The target was the mercury transporter from Campylobacter.

Target sequence: MKKLFLSFLCLSSFVLADQTYYLNVKNMNCGGCARNIEKLSNTVATVISMNYDLQTKDVNLTIKDNDDIKKVLNIIEEKGYKVKLKD

Starting nanobody sequence: QVQLVESGGGLVQAGGSLRLSCAASGATSDLLSVTWFRQAPGKEREFVAAVSLELPYITYLPSVKGRFTISRDNAKNTVYLQMSSLKPEDTAVYYCGGSEGYFARREKRIDYWGQGTQVTVSS

Predicted starting complex, target first:
């Protein structure tokens, strides 16, 4: 007896929209930190853009649709950054 | 400041089960993950399992995968380690660690430590 498990995703298999994530990085204290975060993010994802504010510690990170934000969070945490994904 | 308290350890026969609890109190909004470690006599502290409190991320030491299950109860600020099919080599002091990061698998990423609870598995 074969259940129909495949019916839903074939219709939406290719969406080319880049994804924007809103992060806060508590210990991003200078522009050098922000550049390092972007560089690290680019080792595990394709970074389309990154905007940041050193006063609020907020980061708007846009990566390609198929890239995994958890890999980005992981690599920047490994370097000692205190990152939190915002709602 | 986060305080972590482990409980649920004890003596159990091989093949048995125990459920460990890690209860968090204090400034728990800073806590993004909880990780279980264990330390057998004469050995280094070893990663066992971790859960992110806000992301769908759980990971296990390969040798316990399928036997141990980490879970959380956000209403109680408590993380559990359900241990099944216990073996004598699982004997250790079990520690929970809390982190301000999502993916804390190594000791150096742990910001808060509990006191530990002893698990002894007899033949």
């Amino acid at each position: 007896m074969k259940k129909l498990f495949l019916s839903f995703l074939c219709l939406s298999s290719f969406v080319l929209a880049d994804q924007t994530y809103y992060l806060n990085v508590k210990n991003m204290n200078c522009g050098g930190c922000a550049r390092n975060i972007e560089k690290l993010s680019n080792t595990v994802a394709t970074v389309i853009s990154m905007n940041y504010d050193l006063q609020t510690k907020d980061v708007n990170l846009t990566i390609k649709d198929n890239d995994d934000i958890k890999k980005v969070l992981n690599i920047i945490e490994e370097k000692g950054y205190k990152v939190k994904l915002k709602d | 400041q986060v305080q972590l308290v482990e409980s649920g350890g004890g003596l159990v026969q091989a093949g048995g089960s125990l459920r460990l609890s890690c209860a968090a109190s204090g400034a728990t909004s800073d806590l993004l993950s909880v990780t279980w470690f264990r330390q057998a006599p004469g050995k280094e502290r070893e990663f066992v399992a971790a859960v992110s409190l806000e992301l769908p991320y759980i990971t296990y030491l390969p040798s316990v995968k399928g036997r141990f299950t980490i879970s959380r109860d956000n209403a109680k600020n408590t993380v559990y380690l359900q241990m099944s099919s216990l073996k004598p080599e699982d004997t250790a002091v079990y520690y929970c660690g809390g982190s301000e990061g999502y993916f804390a698998r190594r000791e150096k990423r742990i910001d808060y430590w509990g006191q530990g609870t002893q698990v002894t598995v007899s033949s």

All structures and binding effects described here were computed, not measured.

## Round 1: Glu54

The starting nanobody was the first template, meaning the best design so far. The first replacement was Glu54→Gln in its CDR2 loop, where the glutamate grazed the target's Lys84. The resulting binder was predicted to be a comparable hit to the template. Glutamine made no lasting contact, suggesting that this charge mattered little, and the template stayed.

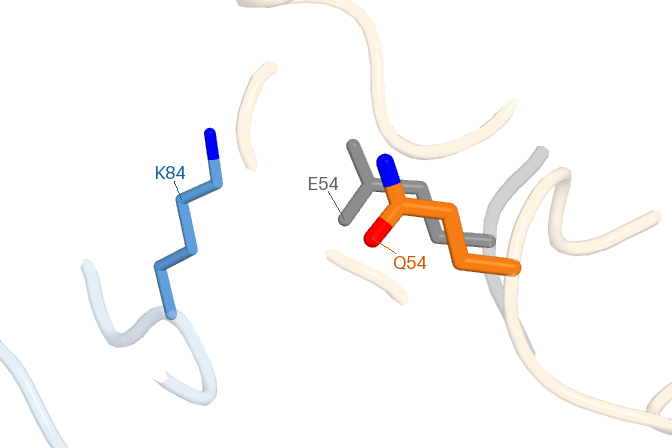
Glu54→Gln near the target's Lys84, with the old side chain gray, the new one orange and target residues blue. Dashes in these pictures mark polar contacts in a single prediction; the description keeps to bonds found in a majority of the models.

## Round 2: Tyr102

Next came Tyr102→Phe in CDR3. The tyrosine rested against the target's Leu73, Glu77 and Lys84, hydrogen-bonded to the backbone of Leu85, and bonded to Glu77 through its own backbone. The bottom line was poorer predicted binding, and tyrosine stayed. No reliable pose emerged, but phenylalanine lacks only the hydroxyl, so losing the bond to Leu85 was a plausible cause.

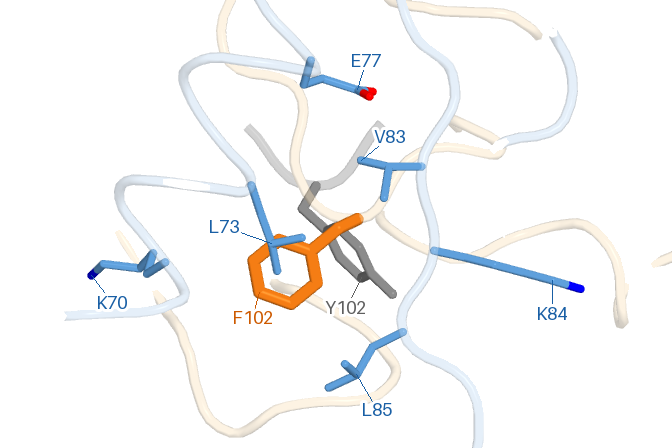
Tyr102→Phe among the target's Leu73, Glu77, Lys84 and Leu85.

## Round 3: Phe103

Phe103→Asn replaced a CDR3 ring that lay against the target's helical Lys70, Leu73, Asn74 and Glu77, with a backbone hydrogen bond to Glu77. Once it was introduced, the predicted interaction weakened, and it was dropped. The variant's placement was uncertain, but a small polar amide probably could not cover the helix as the ring had.

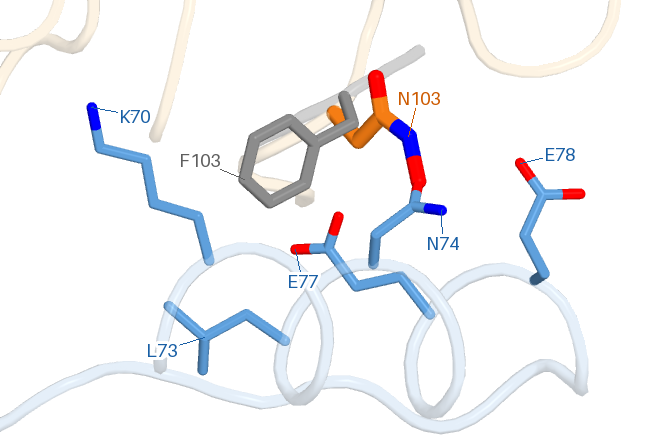
Phe103→Asn beside the target's Lys70, Leu73, Asn74 and Glu77.

## Round 4: Arg109

Arg109→Glu reversed a charge in CDR3. The arginine hydrogen-bonded to the target's backbone at Glu77 and Glu78 and leaned on Glu78. This entry showed no real change from the template in predicted binding and was not kept. The glutamate held no contact, and the binder's Arg106 also lost its salt bridge to Glu78, so this patch appeared dispensable.

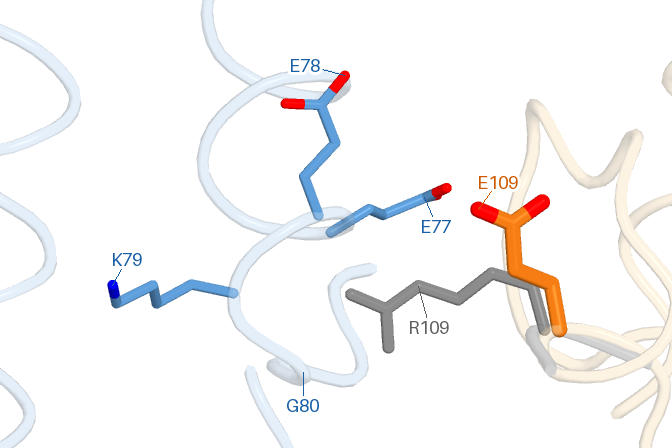
Arg109→Glu near the target's Glu77, Glu78, Lys79 and Gly80.

## Round 5: Gly101 and Tyr102

Gly101→Asn and Tyr102→Trp came together in CDR3. The glycine brushed the target's Glu77, while the tyrosine engaged Leu73, Glu77, Lys84 and Leu85. Modelling suggested that the pair loosened binding, so both were discarded. There was no dependable pose. Tryptophan may have been too bulky for the tyrosine's site, but the asparagine could also have contributed.

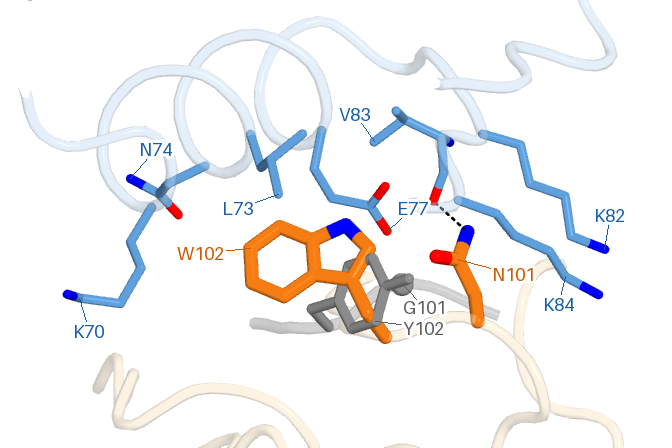
Gly101→Asn and Tyr102→Trp with the target's Leu73, Glu77, Lys82 and Lys84.

## Round 6: Ser29

Ser29→Asp changed a CDR1 residue that only skimmed the target's Lys84. This binder was computed to be about as good a hit as the template, which remained in place. The aspartate's backbone hydrogen-bonded to Lys84, but apparently neither that bond nor the negative charge added much.

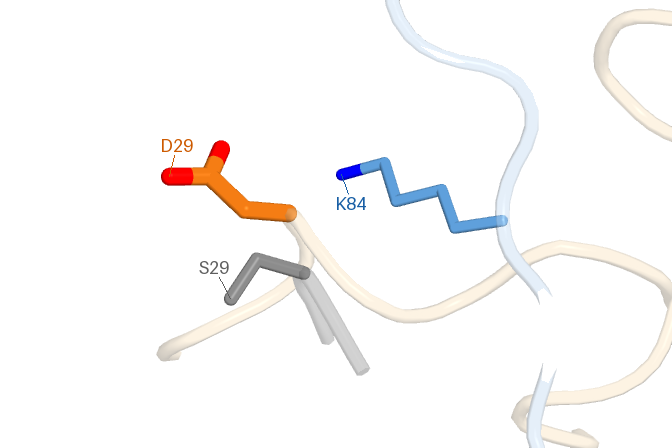
Ser29→Asp beside the target's Lys84.

## Round 7: Tyr102

Tyr102→Pro replaced the ring lying against the target's Leu73, Glu77 and Lys84, at the position that hydrogen-bonded to Glu77 and Leu85. The prediction came down to poorer binding, and the template stood. No pose could be trusted, but proline has neither an aromatic ring nor a backbone amide hydrogen, so it probably sacrificed both packing and hydrogen bonding.

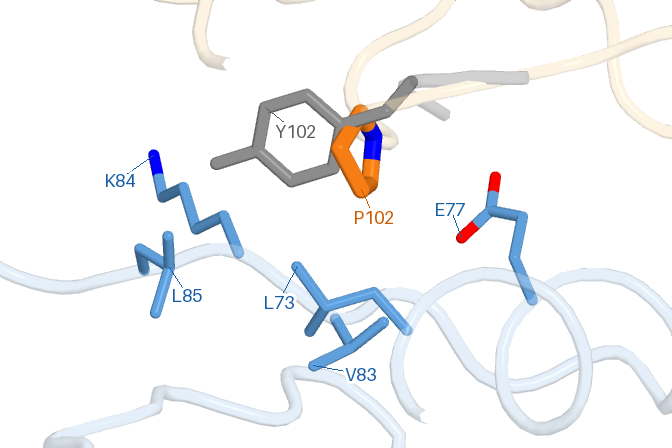
Tyr102→Pro among the target's Leu73, Glu77, Lys84 and Leu85.

## Round 8: Gly101

Gly101→His put a ring where the binder had only lightly touched the target's Glu77. With histidine in place, the modelled interaction weakened, and glycine was retained. The complex was too uncertain to show why, though a rigid, polar ring may have fitted this spot poorly.

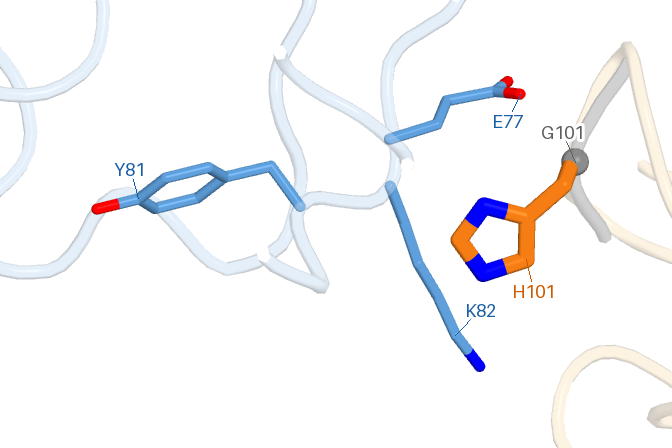
Gly101→His near the target's Glu77, Tyr81 and Lys82.

## Round 9: Asp30

Asp30→Trp replaced a CDR1 residue that had no stable contact with the target. This entry was a large predicted improvement and became the template.

The tryptophan spread across the target's Asn24, Lys26, Lys82, Val83 and Lys84, and the binder's Glu100 gained packing against Lys82. Lysines are charged at their tips, but their long hydrocarbon stems offer a good surface for a flat ring. Covering those stems and the adjoining strand residues probably turned an idle position into an anchor.

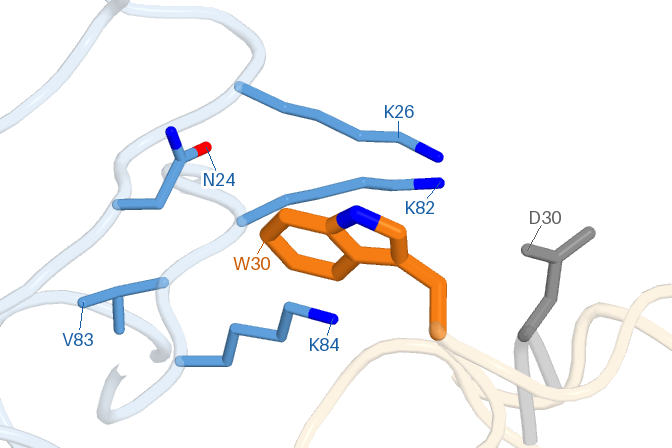
Asp30→Trp with the target's Asn24, Lys26, Lys82, Val83 and Lys84.

## Round 10: Ser29 and Glu54

Ser29→Pro was paired with Glu54→Leu. In the new template, the serine's backbone hydrogen-bonded to the target's Lys84, while the glutamate had no regular partner. The models suggested that the pair greatly loosened binding, and neither was kept. No convincing pose was found. Proline may have distorted the loop beside the binder's Trp30, although its effect was not separated from the leucine's.

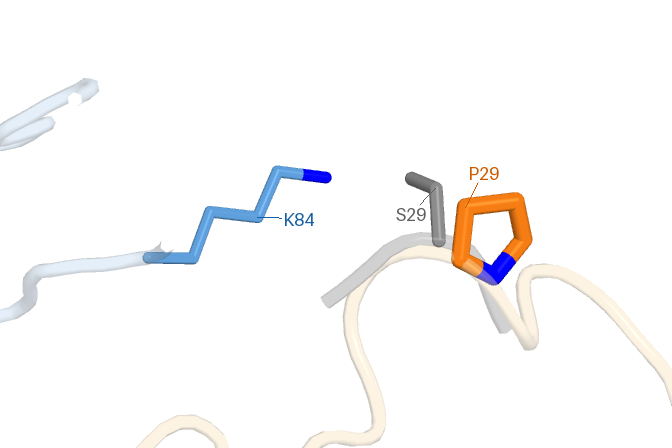
Ser29→Pro near the target's Lys84, with the variant overlaid on the earlier design's pose.

## Round 11: Ser29 and Pro56

Ser29→Tyr came with Pro56→Leu in CDR2. The serine had its backbone bond to the target's Lys84, and the proline grazed Lys70. The binder carrying both was predicted to be a comparable hit, leaving the template unchanged. Tyrosine rested on Lys84, while the new leucine made no lasting contact. Elsewhere, the binder's Leu55 gained packing against the target's Lys70, and its Phe103 lost packing against Glu77. These small shifts may have cancelled out.

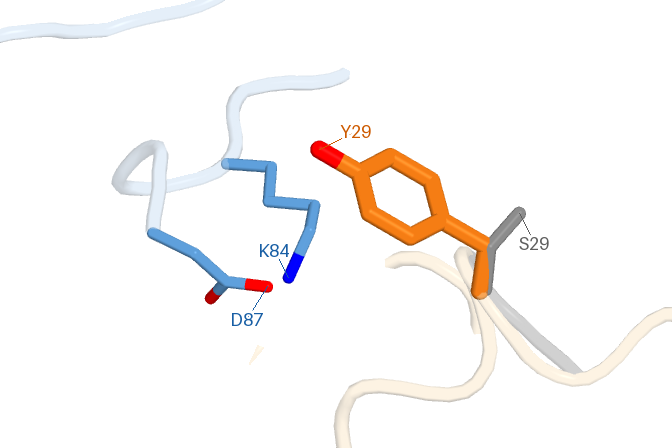
Ser29→Tyr near the target's Lys84 and Asp87.

## Round 12: Leu32 and Phe103

Leu32→Val and Phe103→Leu both shrank binder side chains. Leu32, in CDR1, pressed on the target's Lys84, and the phenylalanine covered the helix from Lys70 to Glu77. The bottom line was much poorer predicted binding, and the pair was dropped. Without a reliable pose, lost packing was a reasonable guess, but neither replacement could be blamed alone.

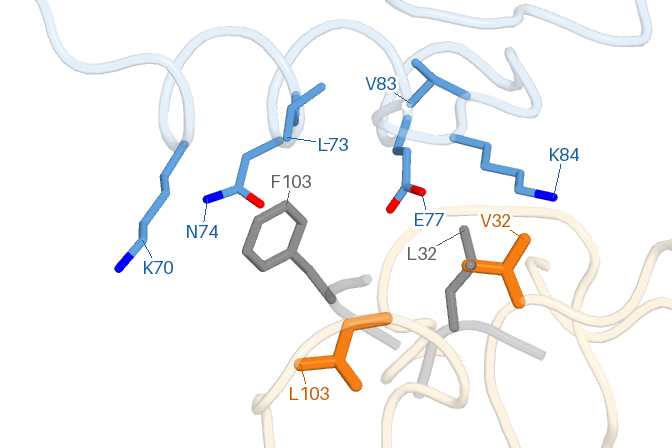
Leu32→Val and Phe103→Leu with the target's Lys70, Leu73, Asn74, Glu77 and Lys84.

## Round 13: Glu54 and Arg109

Glu54→Phe was combined with Arg109→His. The glutamate had no persistent contact, and the arginine now only leaned on the target's Glu78. Once both were introduced, the predicted interaction persisted essentially unaltered, so the template stayed. Neither new residue engaged the target steadily, which again suggested that these positions were peripheral.

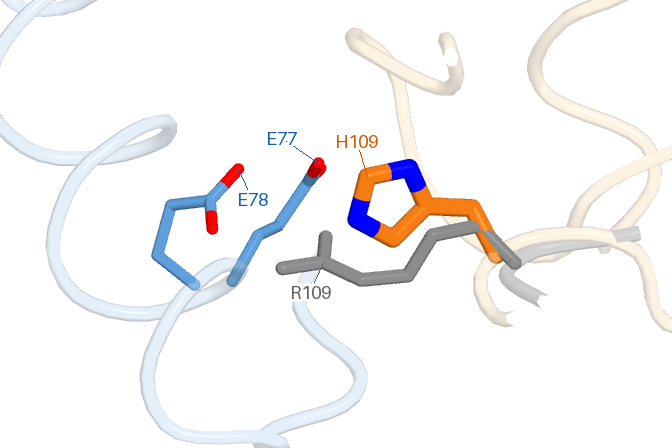
Arg109→His near the target's Glu77 and Glu78.

## Round 14: Glu100 and Tyr102

Glu100→Trp and Tyr102→Arg both altered CDR3. The glutamate formed salt bridges with the target's Lys26 and Lys82, and the tyrosine spanned from Leu73 and Glu77 to Lys84 and Leu85. This entry was a large predicted regression and was set aside. Its pose was unresolved. Removing a negative charge and adding a positive one near these lysines was probably unfavorable, as was losing the tyrosine's contacts.

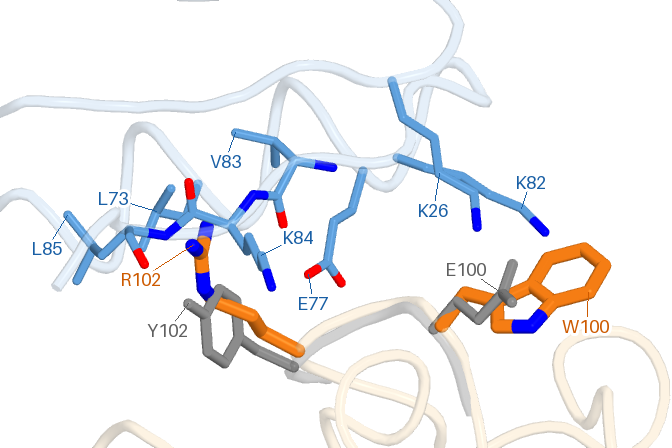
Glu100→Trp and Tyr102→Arg overlaid on the earlier design's pose, with the target's Lys26, Glu77, Lys82, Lys84 and Leu85.

## Round 15: Ser29 and Gly101

Ser29→Asp returned alongside Gly101→Leu. The serine's backbone bonded to the target's Lys84, and the glycine just reached Glu77. The modelled complex suggested that the pair tightened binding, and both entered the template.

Aspartate kept the backbone bond, while leucine settled against the target's Glu77 and Lys82. The binder's Leu55 gained packing against the target's Leu73, although its Phe103 lost packing against Glu77. A flexible, nonpolar leucine may have suited the stems of Glu77 and Lys82 better than histidine or asparagine had. However, those residues, like Ser29→Asp alone, had been tried on the earlier template, so the credit belonged to the pair.

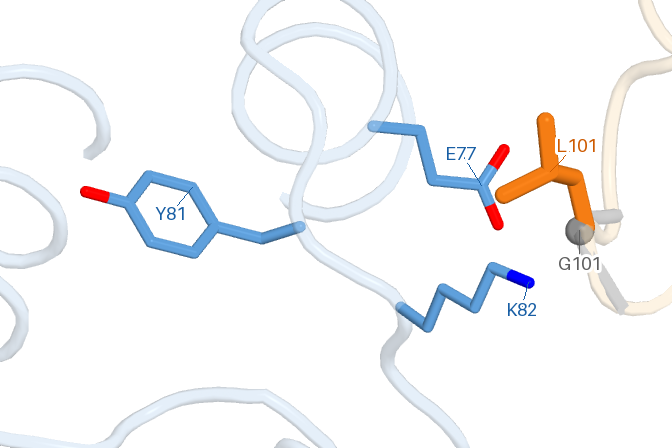
Gly101→Leu with the target's Glu77, Tyr81 and Lys82.

## Round 16: Pro56

Pro56→Gln replaced the CDR2 proline that skimmed the target's Lys70. This binder was predicted to be a stronger hit and became the template. Glutamine itself made no stable contact, but its neighbor Leu55 now also rested on the target's Lys70. Removing proline may have let the loop adjust. That same contact had appeared in round 11 without a net gain, so it was at most a partial explanation.

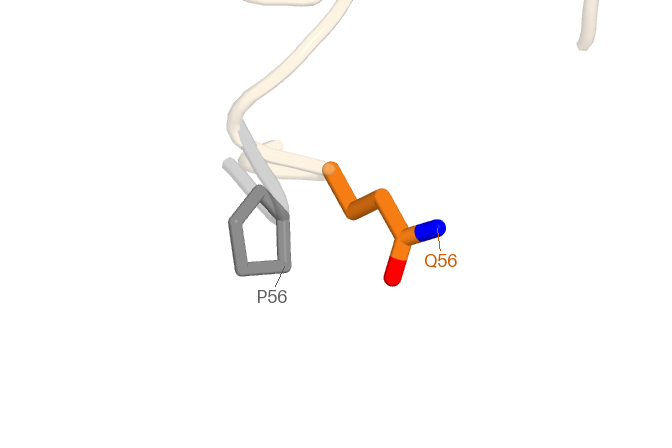
Pro56→Gln, with no target residue near enough to be drawn.

## Round 17: Trp30 and Leu55

Trp30→Tyr was paired with Leu55→Val. The tryptophan covered the target's Asn24, Lys26, Lys82, Val83 and Lys84, and the leucine lay against Lys70 and Leu73. The upshot was far poorer predicted binding, and neither was kept. Tyrosine reached only Lys26 and Lys84, while valine merely brushed Lys70, Leu73 and Leu85. Both smaller side chains gave up packing, which probably explained the decline, though their shares were unknown.

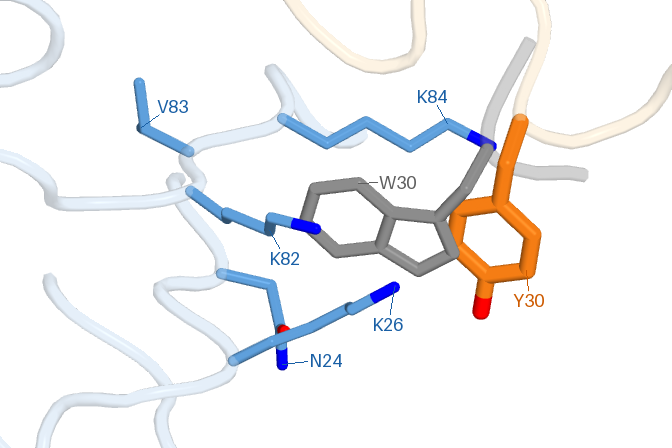
Trp30→Tyr with the target's Asn24, Lys26, Lys82, Val83 and Lys84.

## Round 18: Leu32 and Leu55

Leu32→Glu and Leu55→Tyr replaced leucines that touched the target, the former at Lys84 and the latter at Lys70 and Leu73. Once they were introduced, the predicted interaction weakened sharply, and the template stood. No credible pose emerged. Glutamate may have been a poor substitute for nonpolar packing even beside a lysine, or tyrosine may have crowded the helix.

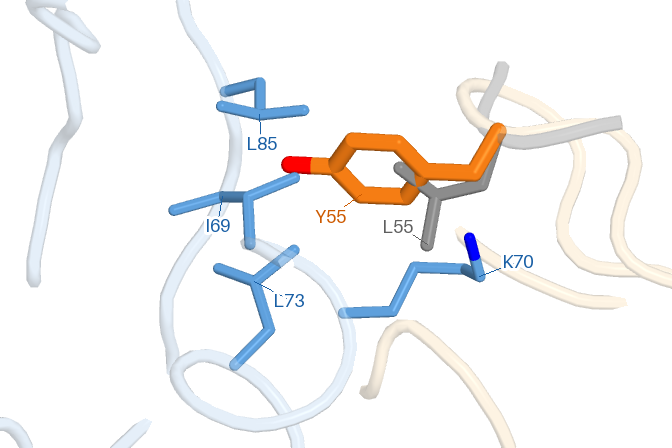
Leu55→Tyr overlaid on the earlier design's pose, near the target's Ile69, Lys70, Leu73 and Leu85.

## What the predictions favored

The best design was the template from round 16, carrying Ser29→Asp, Asp30→Trp, Pro56→Gln and Gly101→Leu. It was predicted to bind far better than the starting nanobody, with a confidently modelled interface.

Final sequence: QVQLVESGGGLVQAGGSLRLSCAASGATDWLLSVTWFRQAPGKEREFVAAVSLELQYITYLPSVKGRFTISRDNAKNTVYLQMSSLKPEDTAVYYCGGSELYFARREKRIDYWGQGTQVTVSS

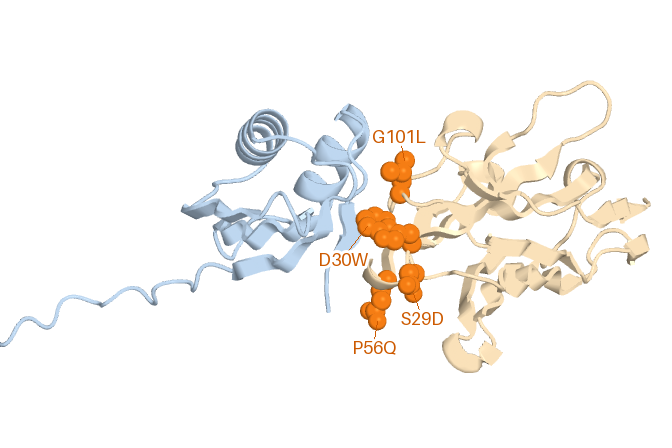
The whole final complex, with the target pale blue, the binder pale orange and side chains that differ from the start as orange spheres.

The predictions favored a binder that covered this lysine-rich surface with aromatic and nonpolar side chains. In CDR1, that meant a broad tryptophan at position 30 and leucine at 32 against the target's Lys84. In CDR3, it meant tyrosine at 102, hydrogen-bonded to the target's Glu77 and Leu85, and phenylalanine at 103 on the helix. The binder's Glu100 supplied salt bridges to the target's Lys26 and Lys82, and leucine at 101 was favored together with aspartate at 29. In CDR2, Leu55 and Tyr57 lay against the target's helix, while glutamine at 56 seemed to help indirectly. Binder positions 54 and 109 tolerated the replacements tried.

The predictions argued against replacing the binder's Tyr102, even with phenylalanine, and against asparagine at 103 or histidine at 101. Paired replacements also warned, less specifically, against proline at 29, losing the acid at 100, adding charge at 32 or bulk at 55, and shrinking the packing side chains at 30, 32, 55 and 103.